# A nanobody against a Panacea domain-containing protein

The starting design is a 123-residue nanobody (VHH) that sits against a mostly helical surface of a Panacea domain-containing protein from Bacillales. Everything said here about structures and binding comes from computational prediction, not measurement.

Target sequence: MAYNAVNVASNIINNMHEKNLPLDHIKLQKLLYFFAVEYFKLNENFPFKQQIEKWKLGPVVRDVYNEYKFKGSSSIESPTVQFTFEDGIFKTSKIKSEELTYADEALLNEIIDKYGVLNSFRLVDITHEEDVWKEAKSKIEKREENLFYTNEDFNRIIGSTVNGE

Starting nanobody: QVQLQESGGGLVQAGGSLRLSCAASERTFRRYLMGWFRQAPGREREFLAQIMPKGRSTYYAESVKDRTTISRDNAKNTVYLEMNNLNADDTGIYFCAALGGLTLLRRGRFDYWGQGTQVTVSS

Predicted complex (target, then binder):
Amino acid sequence: MAYNAVNVASNIINNMHEKNLPLDHIKLQKLLYFFAVEYFKLNENFPFKQQIEKWKLGPVVRDVYNEYKFKGSSSIESPTVQFTFEDGIFKTSKIKSEELTYADEALLNEIIDKYGVLNSFRLVDITHEEDVWKEAKSKIEKREENLFYTNEDFNRIIGSTVNGE
Amino acid sequence: QVQLQESGGGLVQAGGSLRLSCAASERTFRRYLMGWFRQAPGREREFLAQIMPKGRSTYYAESVKDRTTISRDNAKNTVYLEMNNLNADDTGIYFCAALGGLTLLRRGRFDYWGQGTQVTVSS
């Protein structure tokens, strides 16, 4: 059963805030991506309902981008609010966290502890050094859409870091 | 820290098969991506195969994929390499290796290596 990446984004935001670590929209996307790669290594399936796209500044989950794009360069300190219509009433509420399993929560904490302390430029650089992103670079520059990270891409990312050495 | 010990090497006749085993330390094995490499005298170490922690996904070097199988038994903390239709070019030291850390922050290669087991293919 796949997680909603927008809800996992709330897990990341709350965890980063609790640890007093600064978080912008670029870092949020990279932490989601790193979680997805490591999750895929351990579970051999993709963790999110949403796909991850190849953008100029690396991997992006579009739904998460759409929820946080109005923050611009501002720090994200809490999940954004959603406006919903429930039981005939217009409501606002913060986007809820996912109910992660114990193992997946531990993985997310490890990701945040290791990657969350790095600045956004270093995280982008890590993703730009992957052959999977480099091979798509010209299409990204031409603003082609729907450039997704596939299961084969994840296999290559994991394999290329350990293959041919 | 994982400790790795290869076994099953030795002299094999051309056209034959080999089955190597690599025993790993018990507590961490199932979280490790495992691989097999080999090195012939005077040549660089060559990647052969890798298998993901759960054992569902494998990846093989193109040069050997048609005659090579990697597998693992997580209950026995063991990874295996089977290779068929051996020839003299398959002679070398075969190593198993393990990677357990976060994929994207590491410096790129397997963290832990066995001592290797010699495989010699005779005509």
């Amino acid at each position: 059963m796949a997680y909603n990446a927008v809800n996992v984004a709330s897990n990341i935001i709350n965890n980063m805030h609790e640890k007093n670590l600064p978080l912008d929209h670029i870092k949020l996307q990279k932490l989601l991506y790193f979680f997805a790669v490591e999750y895929f290594k351990l579970n051999e399936n993709f963790p999110f309902k949403q796909q991850i796209e190849k953008w100029k500044l690396g991997p992006v989950v579009r739904d998460v981008y759409n929820e946080y794009k109005f923050k611009g360069s501002s720090s994200i300190e809490s999940p954004t609010v959603q406006f919903t219509f429930e039981d005939g009433i217009f409501k606002t509420s913060k986007i809820k966290s996912e109910e992660l399993t114990y193992a997946d929560e531990a993985l997310l904490n490890e990701i945040i502890d290791k990657y969350g302390v790095l600045n956004s430029f270093r995280l982008v650089d890590i993703t730009h050094e992957e052959d999977v992103w480099k091979e798509a670079k010209s299409k990204i520059e031409k603003r082609e859409e729907n450039l997704f990270y596939t299961n084969e891409d994840f296999n290559r990312i994991i394999g290329s870091t350990v293959n041919g050495e | 820290q994982v400790q790795l010990q290869e076994s099953g090497g030795g002299l094999v006749q051309a056209g034959g098969s080999l089955r190597l085993s690599c025993a790993a330390s018990e507590r961490t094995f199932r979280r490790y991506l495992m691989g097999w490499f080999r090195q012939a005298p005077g040549r660089e170490r060559e990647f052969l195969a890798q298998i993901m922690p759960k054992g569902r996904s494998t990846y093989y070097a193109e040069s050997v994929k048609d005659r090579t199988t990697i597998s693992r038994d997580n209950a026995k903390n063991t990874v295996y390499l089977e290779m068929n239709n051996l020839n003299a070019d398959d002679t070398g030291i075969y190593f198993c290796a393990a990677l357990g850390g976060l994929t994207l922050l590491r410096r790129g290669r397997f963290d832990y290596w066995g001592q290797g087991t010699q495989v010699t293919v005779s005509s």

Residues are numbered sequentially along each chain, not by an antibody scheme. The binder's CDR2 gathers around target Lys41, Asn43 and Glu44. Its CDR3 lies against the helices bearing target Phe34, Glu38 and Tyr115, and also reaches Val162, near the target's C-terminus. Binder framework residue Phe47 touches target Asn163.

## CDR2 and CDR3 around target Lys41 and Val162

The first mutant is M52H. In CDR2, Met52 rests against target Phe40, Lys41, Glu44, Asn155 and Ile158. For binding to the target, the change is predicted to be inconsequential, so the starting design remains the baseline, meaning the best design so far. His52 keeps the same neighbors and forms hydrogen bonds to Asn155 and the Lys41 backbone. A similarly bulky side chain apparently serves about as well.

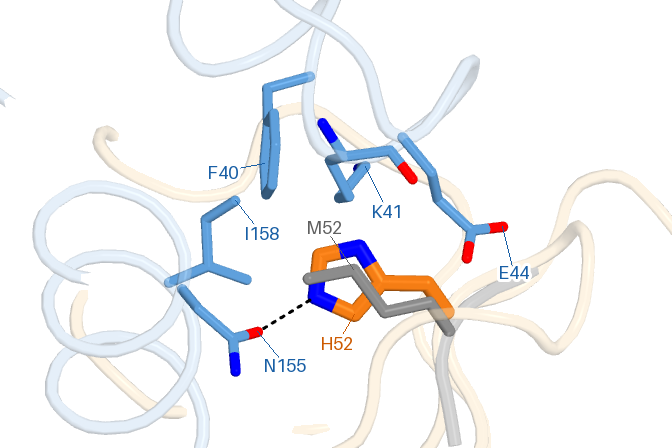
M52H, with the old side chain in gray, the new one in orange, and target Phe40, Lys41, Glu44, Asn155 and Ile158 in blue. The close-ups each come from a single predicted structure, whose polar contacts are dashed; the discussion ignores those that don't recur across predictions.

L99Y+G101A alters CDR3, where Leu99 touches target Val162 and the Gly101 backbone hydrogen-bonds to target Lys41. It seems that this pair, placed in the baseline, is inconsequential for predicted binding, and it is not kept. Tyr99 and Ala101 make the same contacts as their predecessors, suggesting room for extra bulk but little use for it.

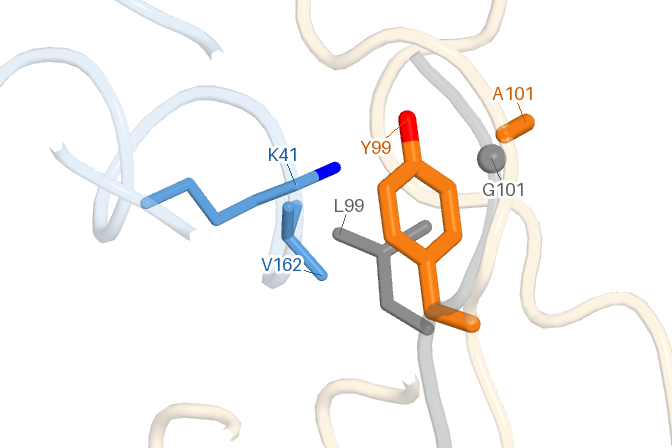
L99Y+G101A beside target Lys41 and Val162.

T103I replaces a CDR3 threonine that hydrogen-bonds to target Glu38 through both side chain and backbone and touches Ile158 and Thr161. As modeled, it appears to enhance binding to the target, and it joins the baseline. Ile103 keeps the backbone bond and settles among target Lys41, Ile158 and Val162. Added nonpolar contact probably outweighs the lost hydroxyl bond.

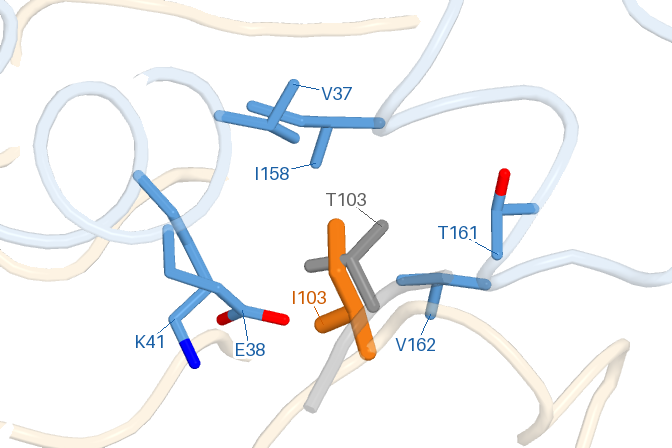
T103I among target Val37, Glu38, Lys41, Ile158, Thr161 and Val162.

R109M changes a CDR3 arginine that only grazes target Val162. With this change, the binder is expected to bind about as tightly, and the baseline stands. Met109 is just as peripheral, which may be why losing the charge matters little.

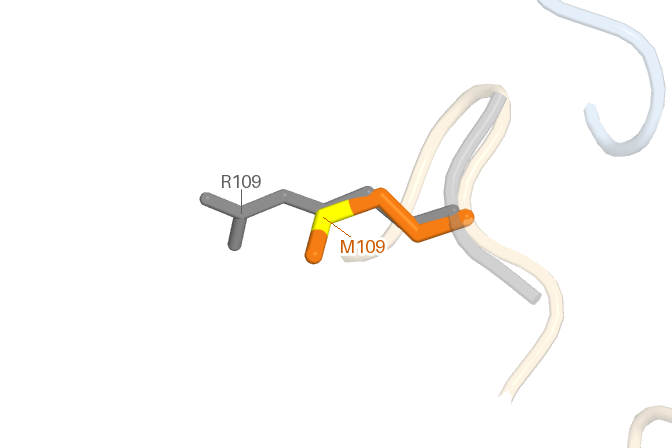
R109M, with no target residue near enough to draw.

L33E+I103D puts acidic side chains into CDR1 and CDR3. Binder Leu33 and Ile103 both touch target Lys41 and Val162, and Ile103 also meets Ile158 and Glu38. When the pair is applied, modeled binding weakens greatly, and the mutant is dropped. It cannot be placed reliably on the target, so there are no new contacts to read. Burying charges against nonpolar surface near Glu38 is a plausible cause, though neither change can be blamed alone.

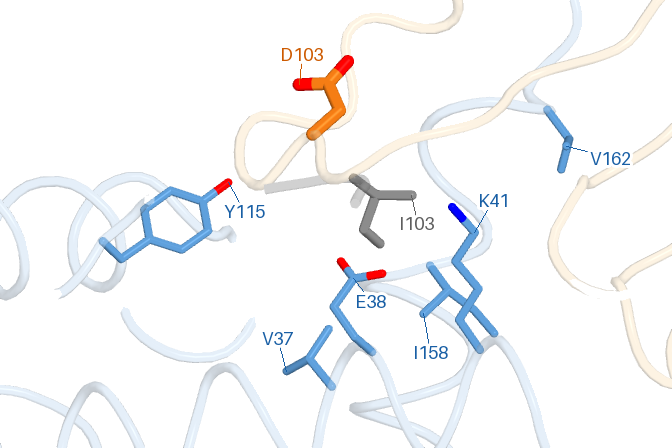
I103D with target Val37, Glu38, Lys41, Tyr115, Ile158 and Val162.

S57H+F110Y changes CDR2 Ser57, which hydrogen-bonds to target Glu44, and CDR3 Phe110, which leans on target Val162. In silico, the pair should raise affinity for the target, and both changes are carried forward. His57 retains the Glu44 bonds while reaching target Phe40 and Asn155. Tyr110 keeps Val162 and adds a hydrogen bond to target Asn163. Each extends an existing contact, and either or both could account for the gain.

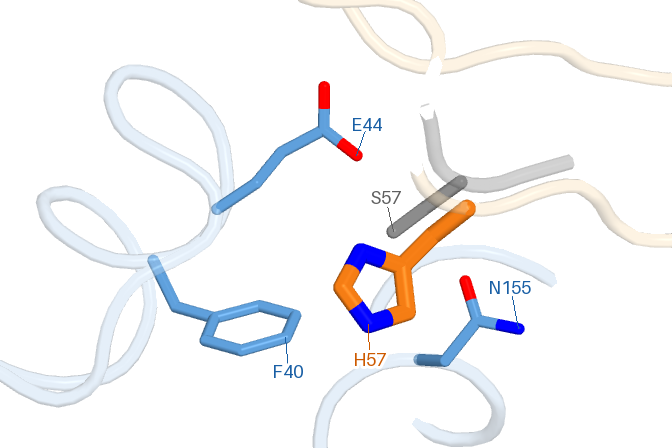
S57H beside target Phe40, Glu44 and Asn155.

## The helical face and the Glu44 loop

L102I reshapes a CDR3 leucine lying against target Glu38, Glu110, Ile111 and Lys114. For binding to the target, the change is computed to make little difference, and Leu102 stays. Ile102 loses touch with Ile111 but keeps the other neighbors, so the site seems to accept either branching pattern in a nonpolar residue of this size.

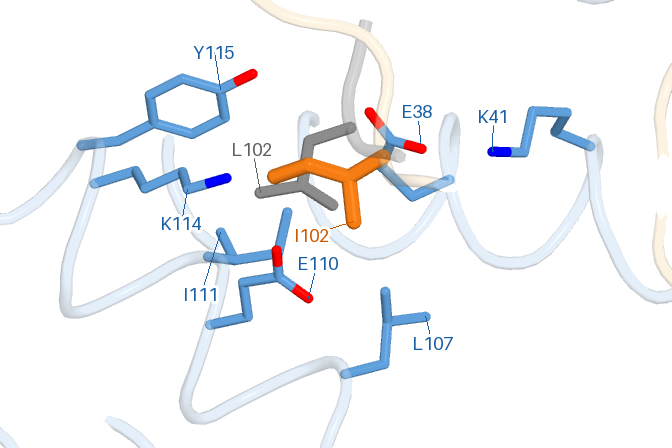
L102I among target Glu38, Lys41, Leu107, Glu110, Ile111, Lys114 and Tyr115.

M52S shortens the CDR2 methionine, which in this baseline spans target Phe40, Glu44, Asn155 and Ile158. The prediction suggests that the change is unfavorable to binding, and it is set aside. Ser52 hydrogen-bonds to Glu44 but reaches none of the others, and binder His57 loses its bonds to Glu44. Since histidine is tolerated at position 52, the likely need is enough bulk to span the site.

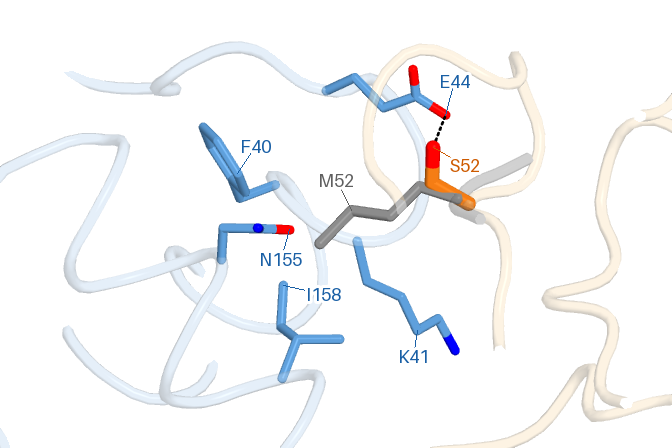
M52S with target Phe40, Lys41, Glu44, Asn155 and Ile158.

Y59L+L102D alters CDR2 Tyr59, which touches target Gly159, and CDR3 Leu102, set among target Glu38, Glu110, Ile111 and Lys114. The modeled pair appears to impair binding severely and is not adopted. The nanobody shifts on the target: Leu59 meets Arg156, and Asp102 makes only a backbone hydrogen bond to Lys41. Repulsion between the aspartate and the target glutamates is a reasonable guess, but Y59L may contribute.

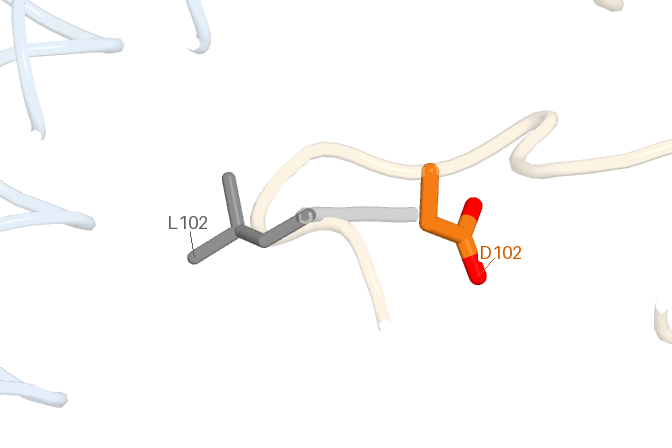
L102D, with the previous binder superimposed on the mutant's pose and no target residue near enough to draw.

L104Q+L105M changes adjacent CDR3 leucines. Leu104 touches target Phe34 and Val37 and bonds through its backbone to target Tyr115, on which Leu105 rests. With this pair, the binder is expected to bind less tightly, so both leucines stay. Gln104 keeps Phe34 and Val37, reaches target Ile157 and hydrogen-bonds to Glu130, while Met105 takes over the backbone bond to Tyr115. Burying a polar amide may cost more than its bond returns, although the two changes are not separated.

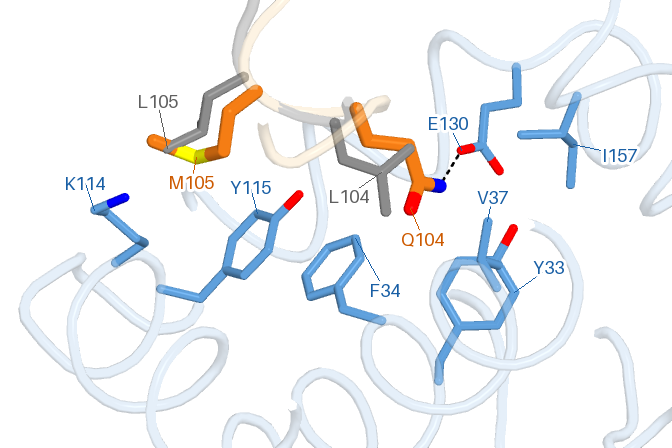
L104Q+L105M among target Tyr33, Phe34, Val37, Lys114, Tyr115, Glu130 and Ile157.

K54M+Y59L lies within CDR2. Lys54 contacts target Asn43 and Glu44, with a backbone hydrogen bond to the latter, and Tyr59 touches target Gly159. When the pair is applied, predicted binding weakens, and the baseline is unchanged. Met54 and Leu59 keep the same contacts, which therefore do not explain the loss. The missing positive charge or the missing aromatic ring could be responsible.

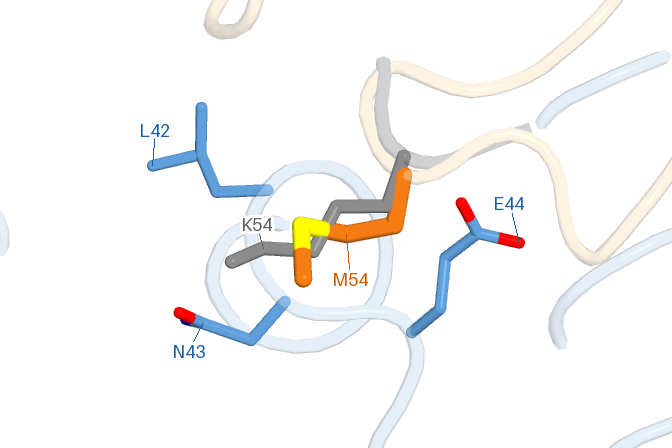
K54M beside target Leu42, Asn43 and Glu44.

K54N changes only that lysine, next to target Asn43 and Glu44. In silico, it should lower affinity sharply, and it is discarded. Asn54 hydrogen-bonds to the Asn43 backbone and still touches Glu44, but its CDR2 neighbors lose contacts: Gly55 with target Glu44, Met52 with Asn155, and His57 with Phe40. Both replacements at position 54 remove a positive charge near Glu44, which may matter, and asparagine also seems to unsettle the loop.

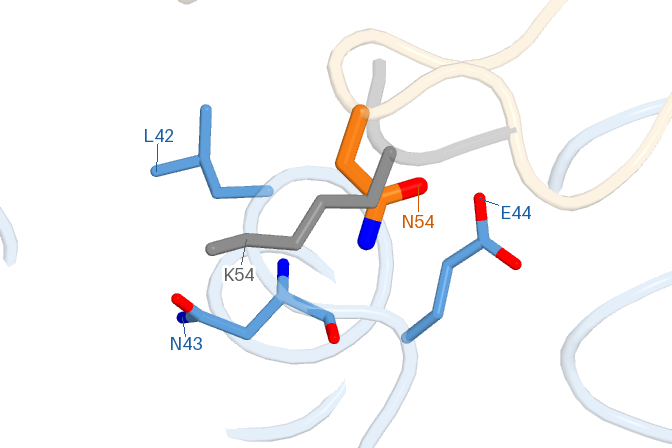
K54N beside target Leu42, Asn43 and Glu44.

## The target's C-terminal segment and neighboring helices

R107T replaces a CDR3 arginine that just brushes target Thr161 and Glu165. For binding to the target, the change is predicted to be neutral, and it is not retained. Thr107 sits at the fringe of target Thr161, Val162 and Gly164, so neither side chain appears engaged enough to matter.

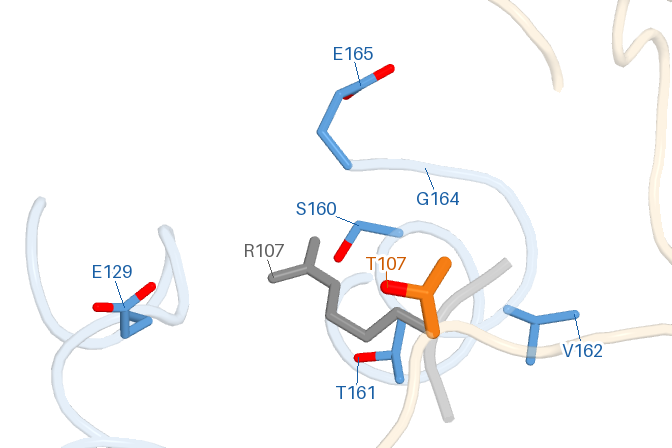
R107T near target Glu129, Ser160, Thr161, Val162, Gly164 and Glu165.

L33V trims the CDR1 leucine that bridges target Lys41 and Val162. Placed in the baseline, it seems strongly unfavorable to computed binding, and Leu33 stays. Val33 reaches only Lys41. In CDR2, Met52 loses target Phe40 and Asn155, and Thr58 loses its backbone bond to Asn155. The length of leucine may help seat the neighboring loop as well as reach Val162.

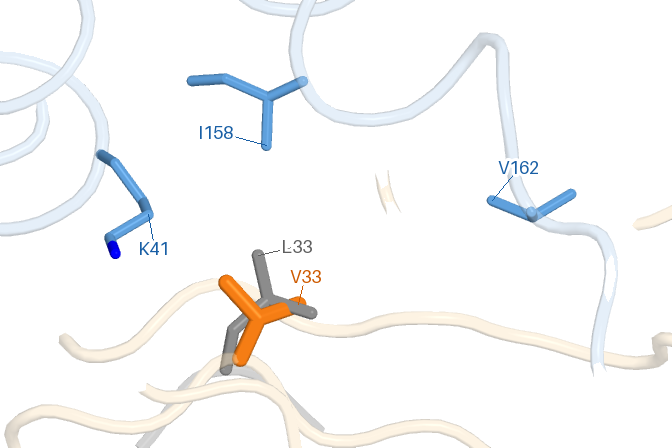
L33V with target Lys41, Ile158 and Val162.

G108R adds a long side chain at a CDR3 glycine whose backbone hydrogen-bonds to that of target Thr161. As modeled, it appears to leave binding essentially unaffected, and it is not carried forward. Arg108 loses the bond and only skims target Thr161 and Val162, which suggests that this edge bond contributes little.

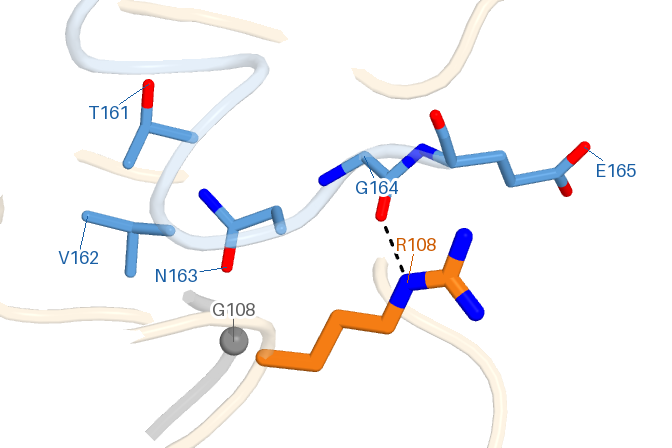
G108R near target Thr161, Val162, Asn163, Gly164 and Glu165.

L104F puts an aromatic ring where CDR3 Leu104 touches target Phe34 and Val37. With this change, the binder is expected to bind more tightly, and the mutant becomes the baseline. Phe104 keeps those neighbors and the backbone bond to target Tyr115, and now also presses against Tyr115, Ile126, Ile157 and Thr161. The ring probably fills a largely hydrophobic pocket that leucine only partly occupies.

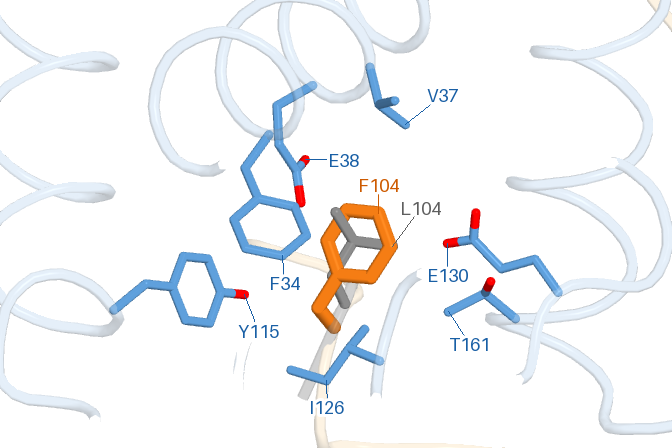
L104F among target Phe34, Val37, Glu38, Tyr115, Ile126, Glu130 and Thr161.

## The interface as a whole

The best design carries S57H+T103I+L104F+F110Y. It is predicted to bind far better than the starting nanobody, and its interface is modeled with confidence.

Final nanobody: QVQLQESGGGLVQAGGSLRLSCAASERTFRRYLMGWFRQAPGREREFLAQIMPKGRHTYYAESVKDRTTISRDNAKNTVYLEMNNLNADDTGIYFCAALGGLIFLRRGRYDYWGQGTQVTVSS

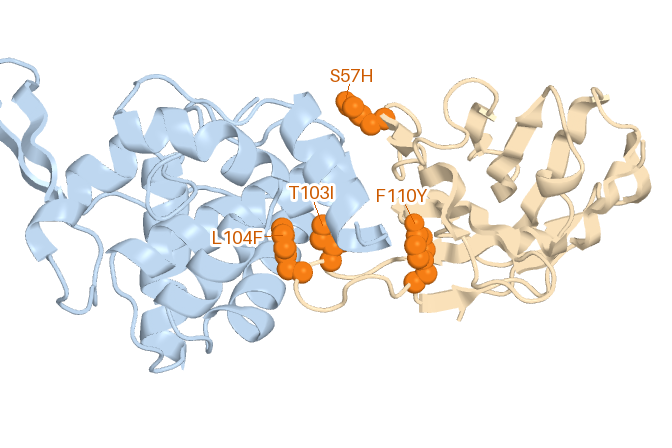
The whole final complex, with the target in pale blue, the binder in pale orange and the side chains of S57H+T103I+L104F+F110Y as orange spheres.

The predictions favor a hydrophobic CDR3 against the target's helices: leucine or isoleucine at binder position 102, isoleucine at 103 and phenylalanine at 104. In CDR1 they favor Leu33, long enough to reach both target Lys41 and Val162. Around target Glu44, they favor CDR2 backbone hydrogen bonds, with lysine at binder position 54 and a bulky residue such as methionine or histidine at 52. Binder His57 and Tyr110, rings that can also hydrogen-bond, are favored as a pair.

Binder positions 99, 101 and 107 to 109 tolerate the changes tried, without predicted gain. The models argue against shortening the side chains at 33, 52 and 54. They also disfavor acidic residues at 33, 102 and 103 and glutamine at 104, though that evidence comes only from paired changes. On this surface, a new hydrogen bond alone is a poor guide, and the predictions favor side chains that fill the available space while preserving the contacts around them.